Mutating a minibinder against a Parafilimonas DUF1573 protein

The target was a DUF1573 domain-containing protein from Parafilimonas, and the binder was an 80-residue helical miniprotein.

Target sequence: MKYLFFLIITGVAIASCNSAAESSSKNLEALLKDSSKFTSIQWQDTAIDFGAKKMGEVVNITFTCKNTGDKPLYLITVRPSCGCTVADYTKEPIAPGKEGKIDAQFDTKKSHPGDVRKTIFITANNSNRAPQFLAFTGTILADSSANK

Starting binder sequence: PSEEDIEEARKFIKEYLKDDPKLQRKALEILEEYPRQFLYLFKHIREIIKVNGGGSEEAREDVKNMFQRFSEYMQILRDQ

Folding the sequences together gives this model.
Amino acid sequence: MKYLFFLIITGVAIASCNSAAESSSKNLEALLKDSSKFTSIQWQDTAIDFGAKKMGEVVNITFTCKNTGDKPLYLITVRPSCGCTVADYTKEPIAPGKEGKIDAQFDTKKSHPGDVRKTIFITANNSNRAPQFLAFTGTILADSSANK
Amino acid sequence: PSEEDIEEARKFIKEYLKDDPKLQRKALEILEEYPRQFLYLFKHIREIIKVNGGGSEEAREDVKNMFQRFSEYMQILRDQ
Repeated sequence: MKYLFFLIITGVAIASCNSAAESSSKNLEALLKDSSKFTSIQWQDTAIDFGAKKMGEVVNITFTCKNTGDKPLYLITVRPSCGCTVADYTKEPIAPGKEGKIDAQFDTKKSHPGDVRKTIFITANNSNRAPQFLAFTGTILADSSANK
Repeated sequence: PSEEDIEEARKFIKEYLKDDPKLQRKALEILEEYPRQFLYLFKHIREIIKVNGGGSEEAREDVKNMFQRFSEYMQILRDQ
């Protein structure tokens, strides 16, 4: 991918993975419709409790899935709810029996003190044609005292 | 899926999306066409409300975003 992009663009400075990402997204979206490519996905945990954190901390959460079917598994879209970002996720096909990961970050400054539940919406080429919802929960302690 | 569960989801959509008629209409259509998948989404939405409180602006924004993303996904499936 990187060298093909470099060869095609003839020496232009490389900040451009956008075309590859967009092309991959369109190709992967077609996999939602092609039942001959469907496989099975199993999450190690669908909900993770990050405990108590002080307002201002950044929380890092990792979700792990396994391809439990017989065809390559693709994480097609990975979209967090407001206030969190996906730092990285496995973009390569996940071979049968192998694992993939989603690394999420939650910036507690973008939330309020108290209990929170945030979700990540995922689509994949799973045979039951259902979106996947992952969640993380915890408690954000007020900024000025650390005690609530 | 039971008619009681579907009616509960319909009432929720009407109340929580009353300030966004376009999204409300899309959500109601998808509930009628794909009730099993919609009730799976609705289970997660109720957990958000339970934990965050249903009146919080943060929770309302998160719920609207979930409806938006789910509606986009179901539209892809409908085109099959």

The site lay mostly on the target's strands and neighbouring loops. It combined a hydrophobic patch (F121, P131, F133), basic side chains (R79, R117, K118), loops around C82 and S111, and a helix bearing E29, L32 and K33. The binder approached it with helices 3 and 4.

All structures and effects on binding described here were computed, not measured. Each step mutated the best design so far, called the reference, and was compared with it.

1. In comparison to the reference, the binder carrying Y73M showed a predicted loss of affinity. On helix 4, the tyrosine had touched target L32, F121, T123 and P131 and hydrogen-bonded to the backbone of target R129. Methionine kept part of this packing but lost L32 and the hydrogen bond, suggesting that a flexible, greasy chain could not replace a broad ring with a polar tip.

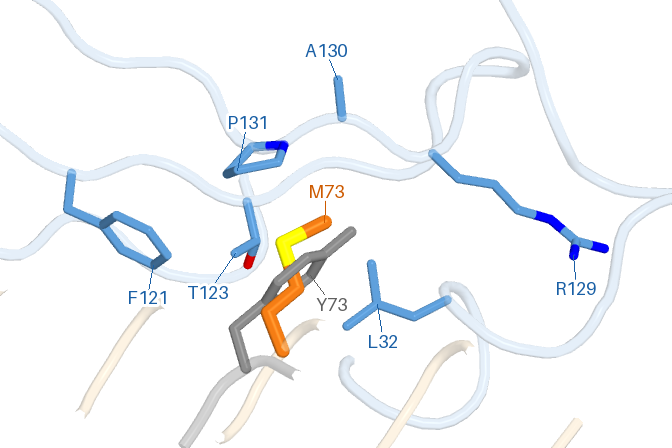
Y73M near target L32, F121, T123, R129 and P131, with the old side chain in gray, the new one in orange and target residues in blue. Throughout, dashed lines are the polar contacts of just the one model drawn; the description keeps to bonds found in a majority of the models.

2. Y73Q/Q80L weakened predicted binding. Of the tyrosine's target partners, glutamine retained only F121, and binder I76 slipped off target E29. At the binder's C-terminus, leucine met target K33 just as glutamine had. The stripped-down contacts at position 73 were the likelier cause, although the two mutations were not separated.

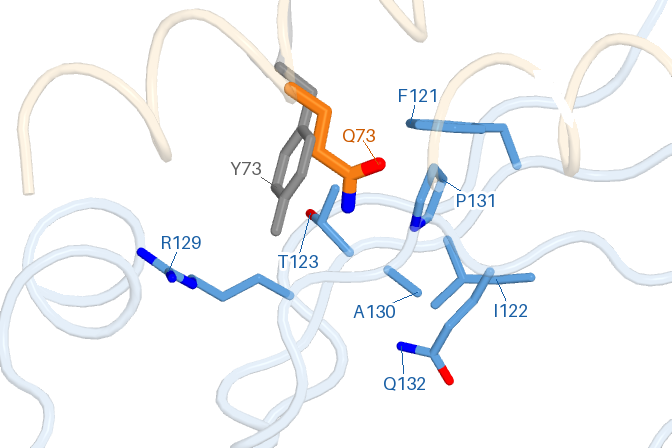
Y73Q with target F121, T123, R129 and P131.

3. The E58D/D62Y variant was predicted to be a far worse binder than the reference. Both original acids, on helix 4, had formed salt bridges to target K118, while E58 also hydrogen-bonded to target S111 and D62 to the backbone of target C82. The variant could not be placed reliably on the target, so its contacts were unknown. Shortening one acid and replacing the other with a bulky ring plausibly dismantled this polar anchor.

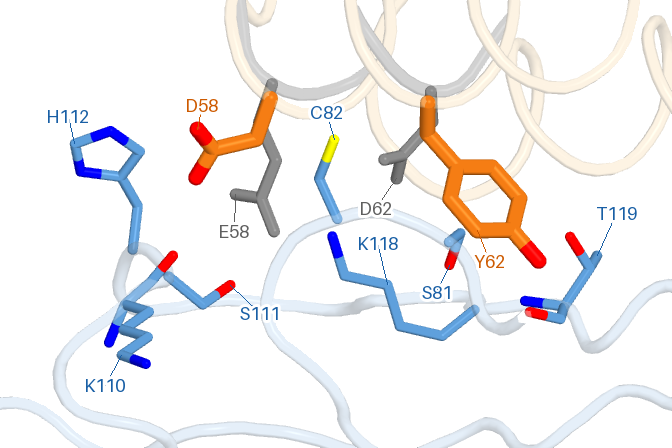
E58D/D62Y laid onto the earlier design's pose, beside target C82, S111 and K118.

4. Judged against the reference, Y40T/D62E conferred diminished binding in the model. Threonine at position 40, on helix 3, no longer held contact with target F133. The longer acid at 62 still paired with target K118 but lost the hydrogen bond to the target's C82 backbone. Binder E58 also lost its bond to target S111, and binder N52 and M66 each shed a contact. Either mutation could have been responsible.

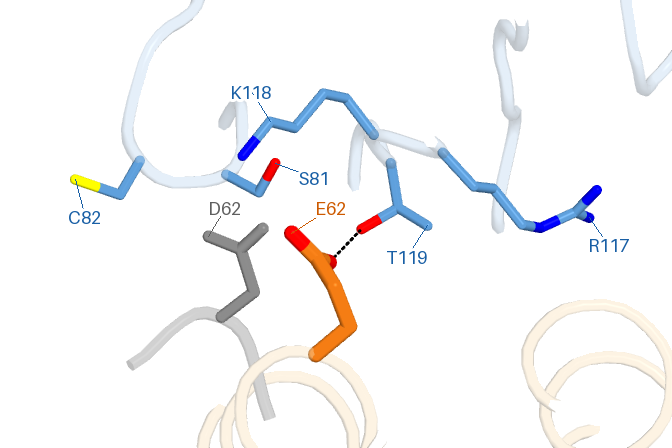
D62E with target S81, C82 and K118.

5. The L41V/E61D substitutions reduced predicted affinity. Each shortened a side chain without changing its partner: valine on helix 3 still touched target F133, and aspartate on helix 4 still touched target C82. Elsewhere, binder F70 lost target P131 and binder I48 lost target R117. The fit may have loosened, but the contacts did not single out either mutation.

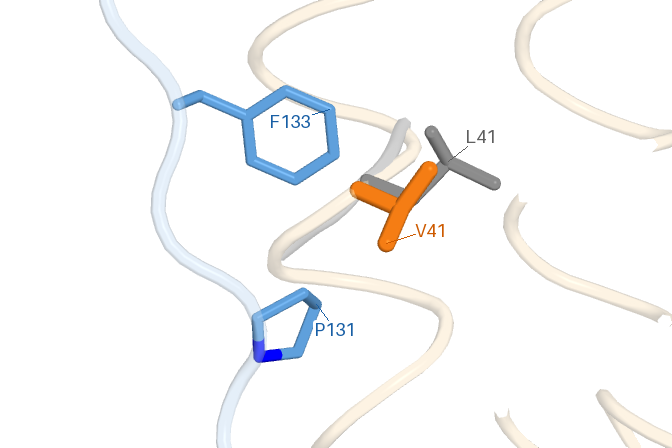
L41V beside target P131 and F133.

6. If I had to sum up the prediction for Y40T in a word, it would be neutral. This time threonine reached target F133, as tyrosine had, so the ring seemed dispensable. Losing the contact of binder I48 with target R117, and the bond from binder R69 to the target's P80 backbone, carried no evident cost. The result pointed to D62E, alone or in combination, as the problem in step 4. The starting design remained the reference.

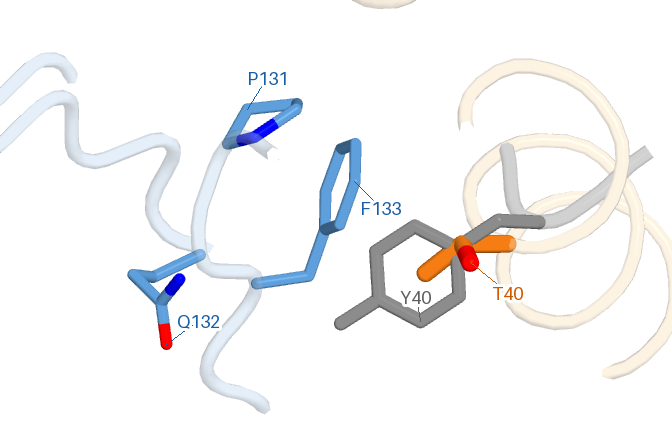
Y40T near target P131, Q132 and F133.

7. Compared with the reference, the binder carrying M66L showed a predicted gain in affinity. Methionine on helix 4 had lain against target T119 and F133, whereas leucine sat against target F121 and F133. A branched, less flexible side chain may have settled more readily on this surface. That was only an inference, since binder I48, R69 and Y73 each lost an interaction and the contacts alone did not explain the gain. M66L was carried forward.

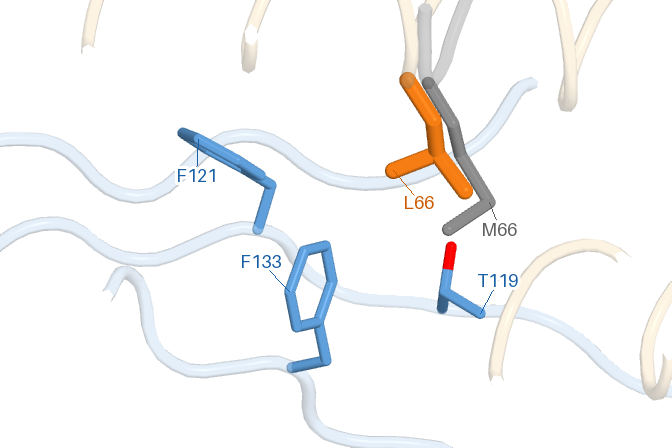
M66L with target T119, F121 and F133.

8. I48D/R69Y improved predicted binding. On helix 3, isoleucine had simply rested against target T119; aspartate hydrogen-bonded to it and formed a salt bridge with target R117. On helix 4, arginine had placed a positive charge next to target R79. Tyrosine removed that likely repulsion, kept the packing against target R79 and F121, and hydrogen-bonded to the target's P80 backbone. Binder N52 and E58 also engaged target H112, although binder L66 left the two phenylalanines and binder D62 lost its bond to target C82. Both mutations suited a basic surface, so neither could take sole credit, and both entered the reference.

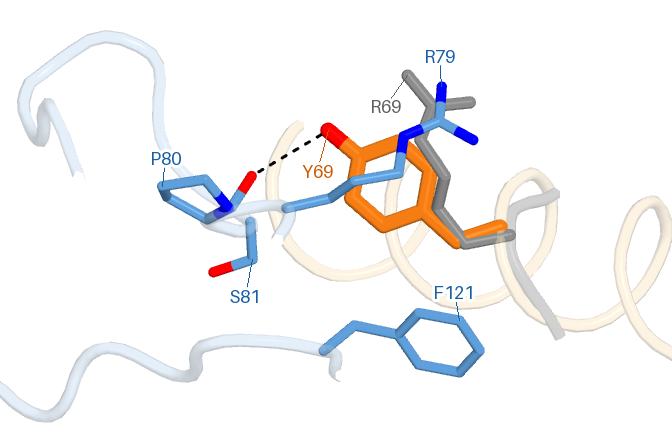
R69Y with target R79, P80, S81 and F121.

9. The Q80M variant was predicted to be about as good a binder as the reference. The terminal glutamine had only grazed target K33 and R129, and methionine made fuller contact with both. Extra packing at an exposed, probably mobile chain end apparently counted for little, and the mutation was not kept.

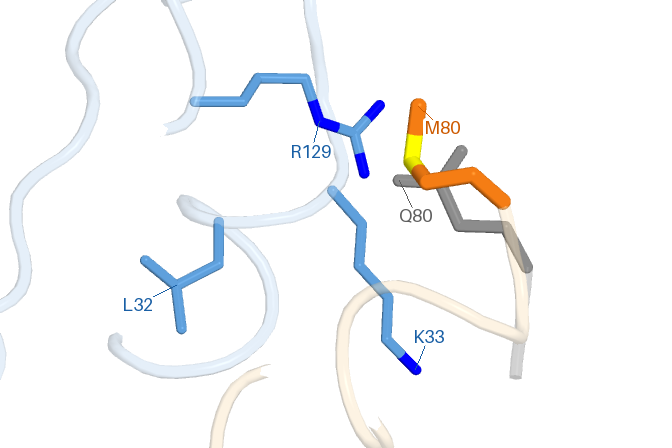
Q80M beside target L32, K33 and R129.

10. Judged against the reference, L66W/Y73F conferred weaker predicted binding. Leucine had by then been sitting against target S81 and T119, and tryptophan kept only T119. Phenylalanine at 73 retained much of the tyrosine's packing and added target A130, but lost target F121 and, lacking a hydroxyl, the bond to the target's R129 backbone. Farther along the helix, binder E58 lost its hydrogen bonds to target S111 and H112. A few new contacts elsewhere did not compensate. The missing hydroxyl, a helix displaced by the bulky tryptophan, or both could have accounted for the loss.

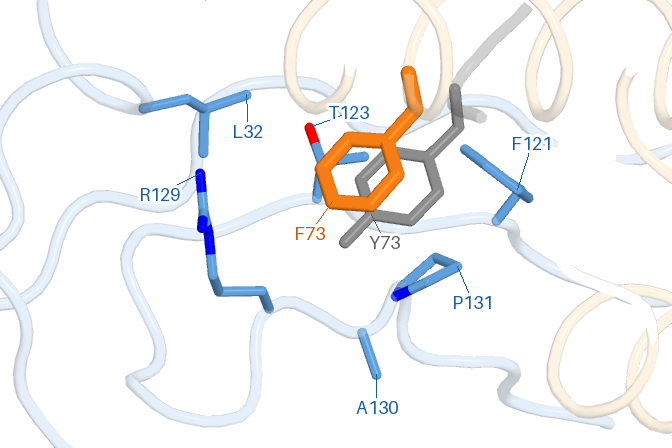
Y73F with target L32, F121, T123, R129, A130 and P131.

11. The F12M/H44V substitutions enhanced predicted affinity. Position 12, on helix 1, had no lasting contact with the target before or after. On helix 3, H44 had touched target F133 and made a backbone hydrogen bond with target R117. Valine gave up that bond but nestled against both target T119 and F133. A compact hydrophobic group plausibly fitted better there, though an indirect effect of F12M on the binder's fold could not be excluded. Both mutations were carried forward.

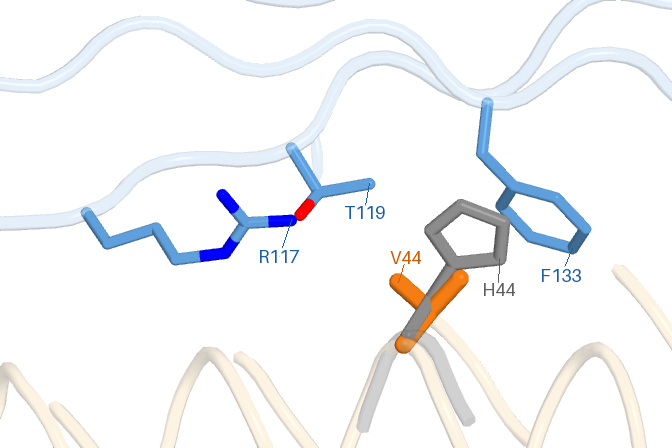
H44V with target R117, T119 and F133.

12. In a word, the prediction for F38A/F42Y was neutral. Both positions lay on helix 3, but neither engaged the target with its old or new side chain. That probably explained why even removing a whole ring made little difference at the interface. The reference was unchanged.

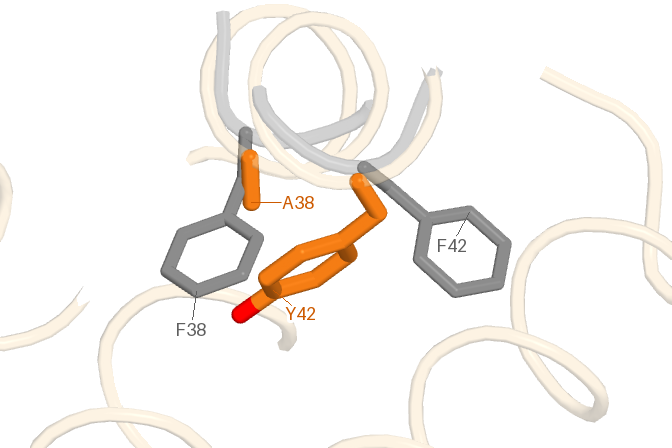
F38A/F42Y, with no target residue close enough to be drawn.

13. In comparison to the reference, the binder carrying Y34F/D62E showed a computed loss of affinity. Position 34, in a binder loop, stayed clear of the target. Glutamate at 62 still touched target S81 and C82 but lost the salt bridge to target K118. Binder E58 also came away from target S111, and binder N52 from target H112. As in step 4, the extra methylene seemed to disturb the surrounding polar network, though it was again not tested alone.

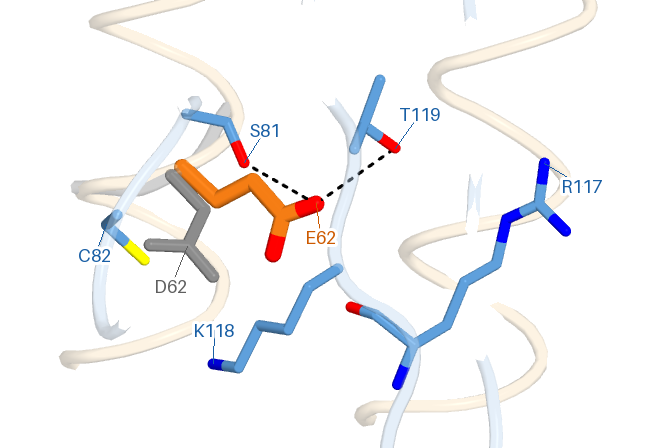
D62E beside target S81, C82, R117 and K118.

14. Q37D/S56N had essentially no effect on predicted binding. Position 37 on helix 3 and position 56 in the loop before helix 4 made no persistent target contact in either form. The added negative charge presumably sat too far from the target's basic residues to help, and neither mutation was retained.

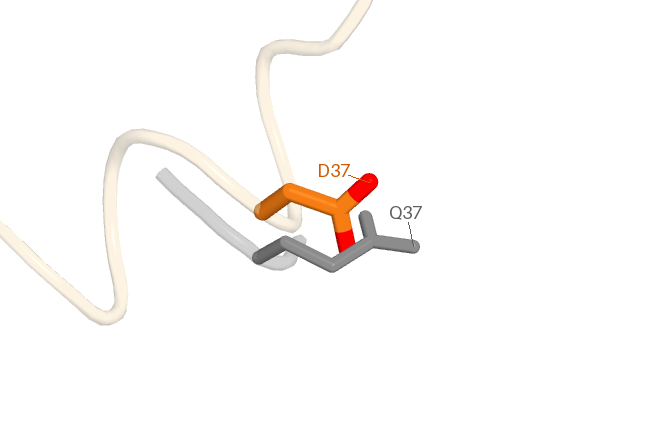
Q37D, with no target residue near enough to be shown.

15. The N65Q variant was predicted to be a worse binder than the reference. Asparagine on helix 4 had lain against target S81 and hydrogen-bonded to its backbone. The longer glutamine moved both interactions along to target C82. Binder D62 regained its bond to that cysteine's backbone, while binder L66 lost target S81. With the amide chemistry unchanged, the shorter reach appeared to match this loop better.

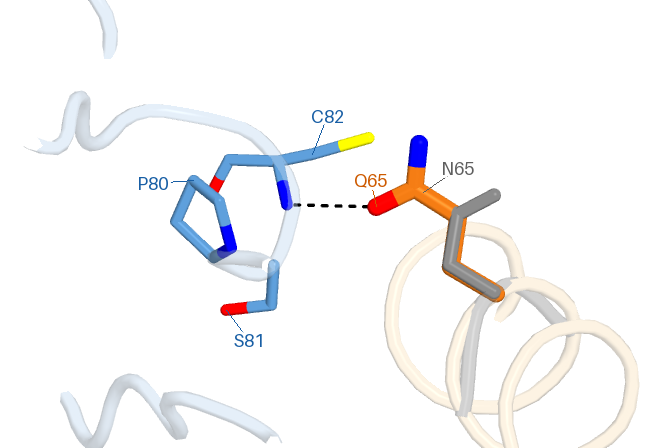
N65Q with target P80, S81 and C82.

16. Judged against the reference, E58L/L66N conferred diminished binding in the model. Glutamate had tied together target S111, H112 and K118 through hydrogen bonds and a salt bridge; leucine could make none of these and merely brushed target K110 and K118. Asparagine at 66 touched target F133 and hydrogen-bonded to target T119, while binder D48 lost its own bond to that threonine. Binder N65 and F70 also lost contacts, and new hydrogen bonds at binder Y40 and V44 did not make up the difference. Losing the acid was a likely cause, but the polar residue at 66 may have contributed.

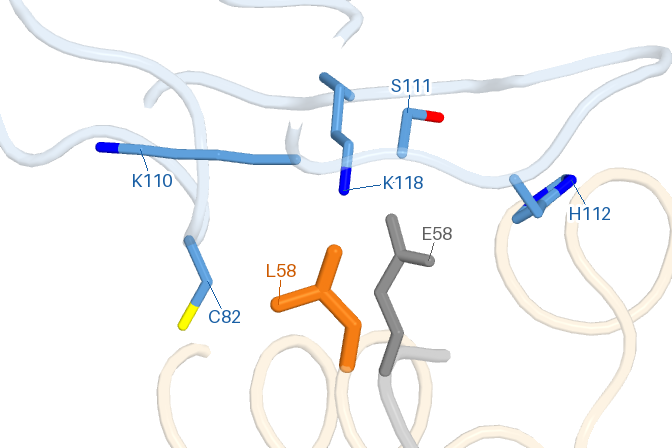
E58L with target K110, S111, H112 and K118.

17. The D62E/L77I substitutions were about neutral with respect to predicted affinity. Here glutamate kept both the salt bridge to target K118 and the contacts with target S81 and C82, and binder E58 was undisturbed, although binder N65 lost its packing against S81. Near the end of helix 4, leucine had only skimmed target L32 and R129, whereas I77 made a backbone hydrogen bond with R129. Glutamate at 62 could therefore be tolerated, perhaps when the surrounding network survived or because L77I offset a cost. Neither mutation was kept.

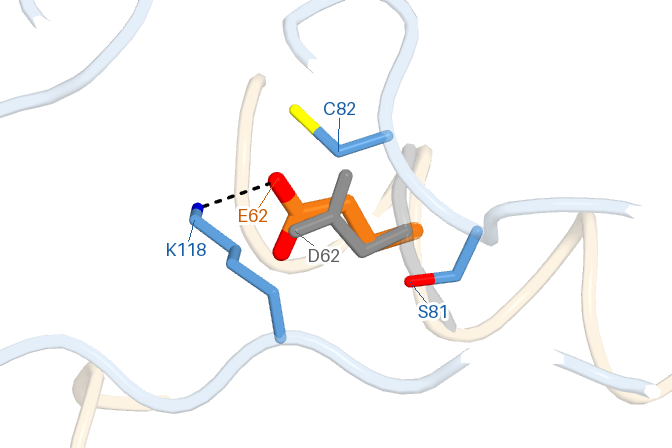
D62E with target S81, C82 and K118.

The best design overall was the one from step 11, carrying F12M/H44V/I48D/M66L/R69Y. It was predicted to bind far better than the starting design, and its interface was modelled with confidence.

Final binder sequence: PSEEDIEEARKMIKEYLKDDPKLQRKALEILEEYPRQFLYLFKVIREDIKVNGGGSEEAREDVKNLFQYFSEYMQILRDQ

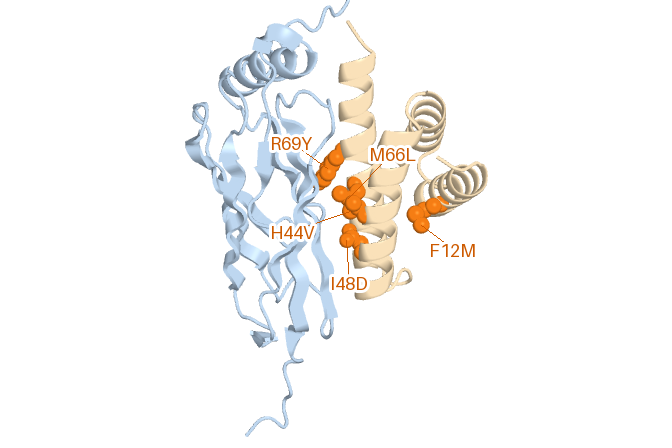
The whole final complex, with the target in pale blue, the binder in pale orange and side chains that differ from the start as orange spheres.

For this target, the predictions favored acids facing the basic residues: binder D48 at target R117, binder E58 and D62 at target K118, and binder E72, which was never varied, at target R79. Short polar side chains suited the target's S81–C82 loop, with asparagine preferred at binder position 65 and aspartate the safer choice at 62. Between the polar anchors, the models favored modest hydrophobic residues, binder V44 and L66, over target T119. They also favored tyrosines at binder positions 69 and 73, whose rings could cover target F121 and its neighbours while their hydroxyls reached the backbone of target P80 and R129.

The predictions argued against a positive charge beside target R79, replacing binder Y73, stripping the acids from target K118 or lengthening binder N65. Tryptophan and asparagine at binder position 66 also appeared only in weaker variants, though always with a second mutation. The changes tried at binder positions 37, 38, 40, 42, 56 and 80 offered no predicted gain.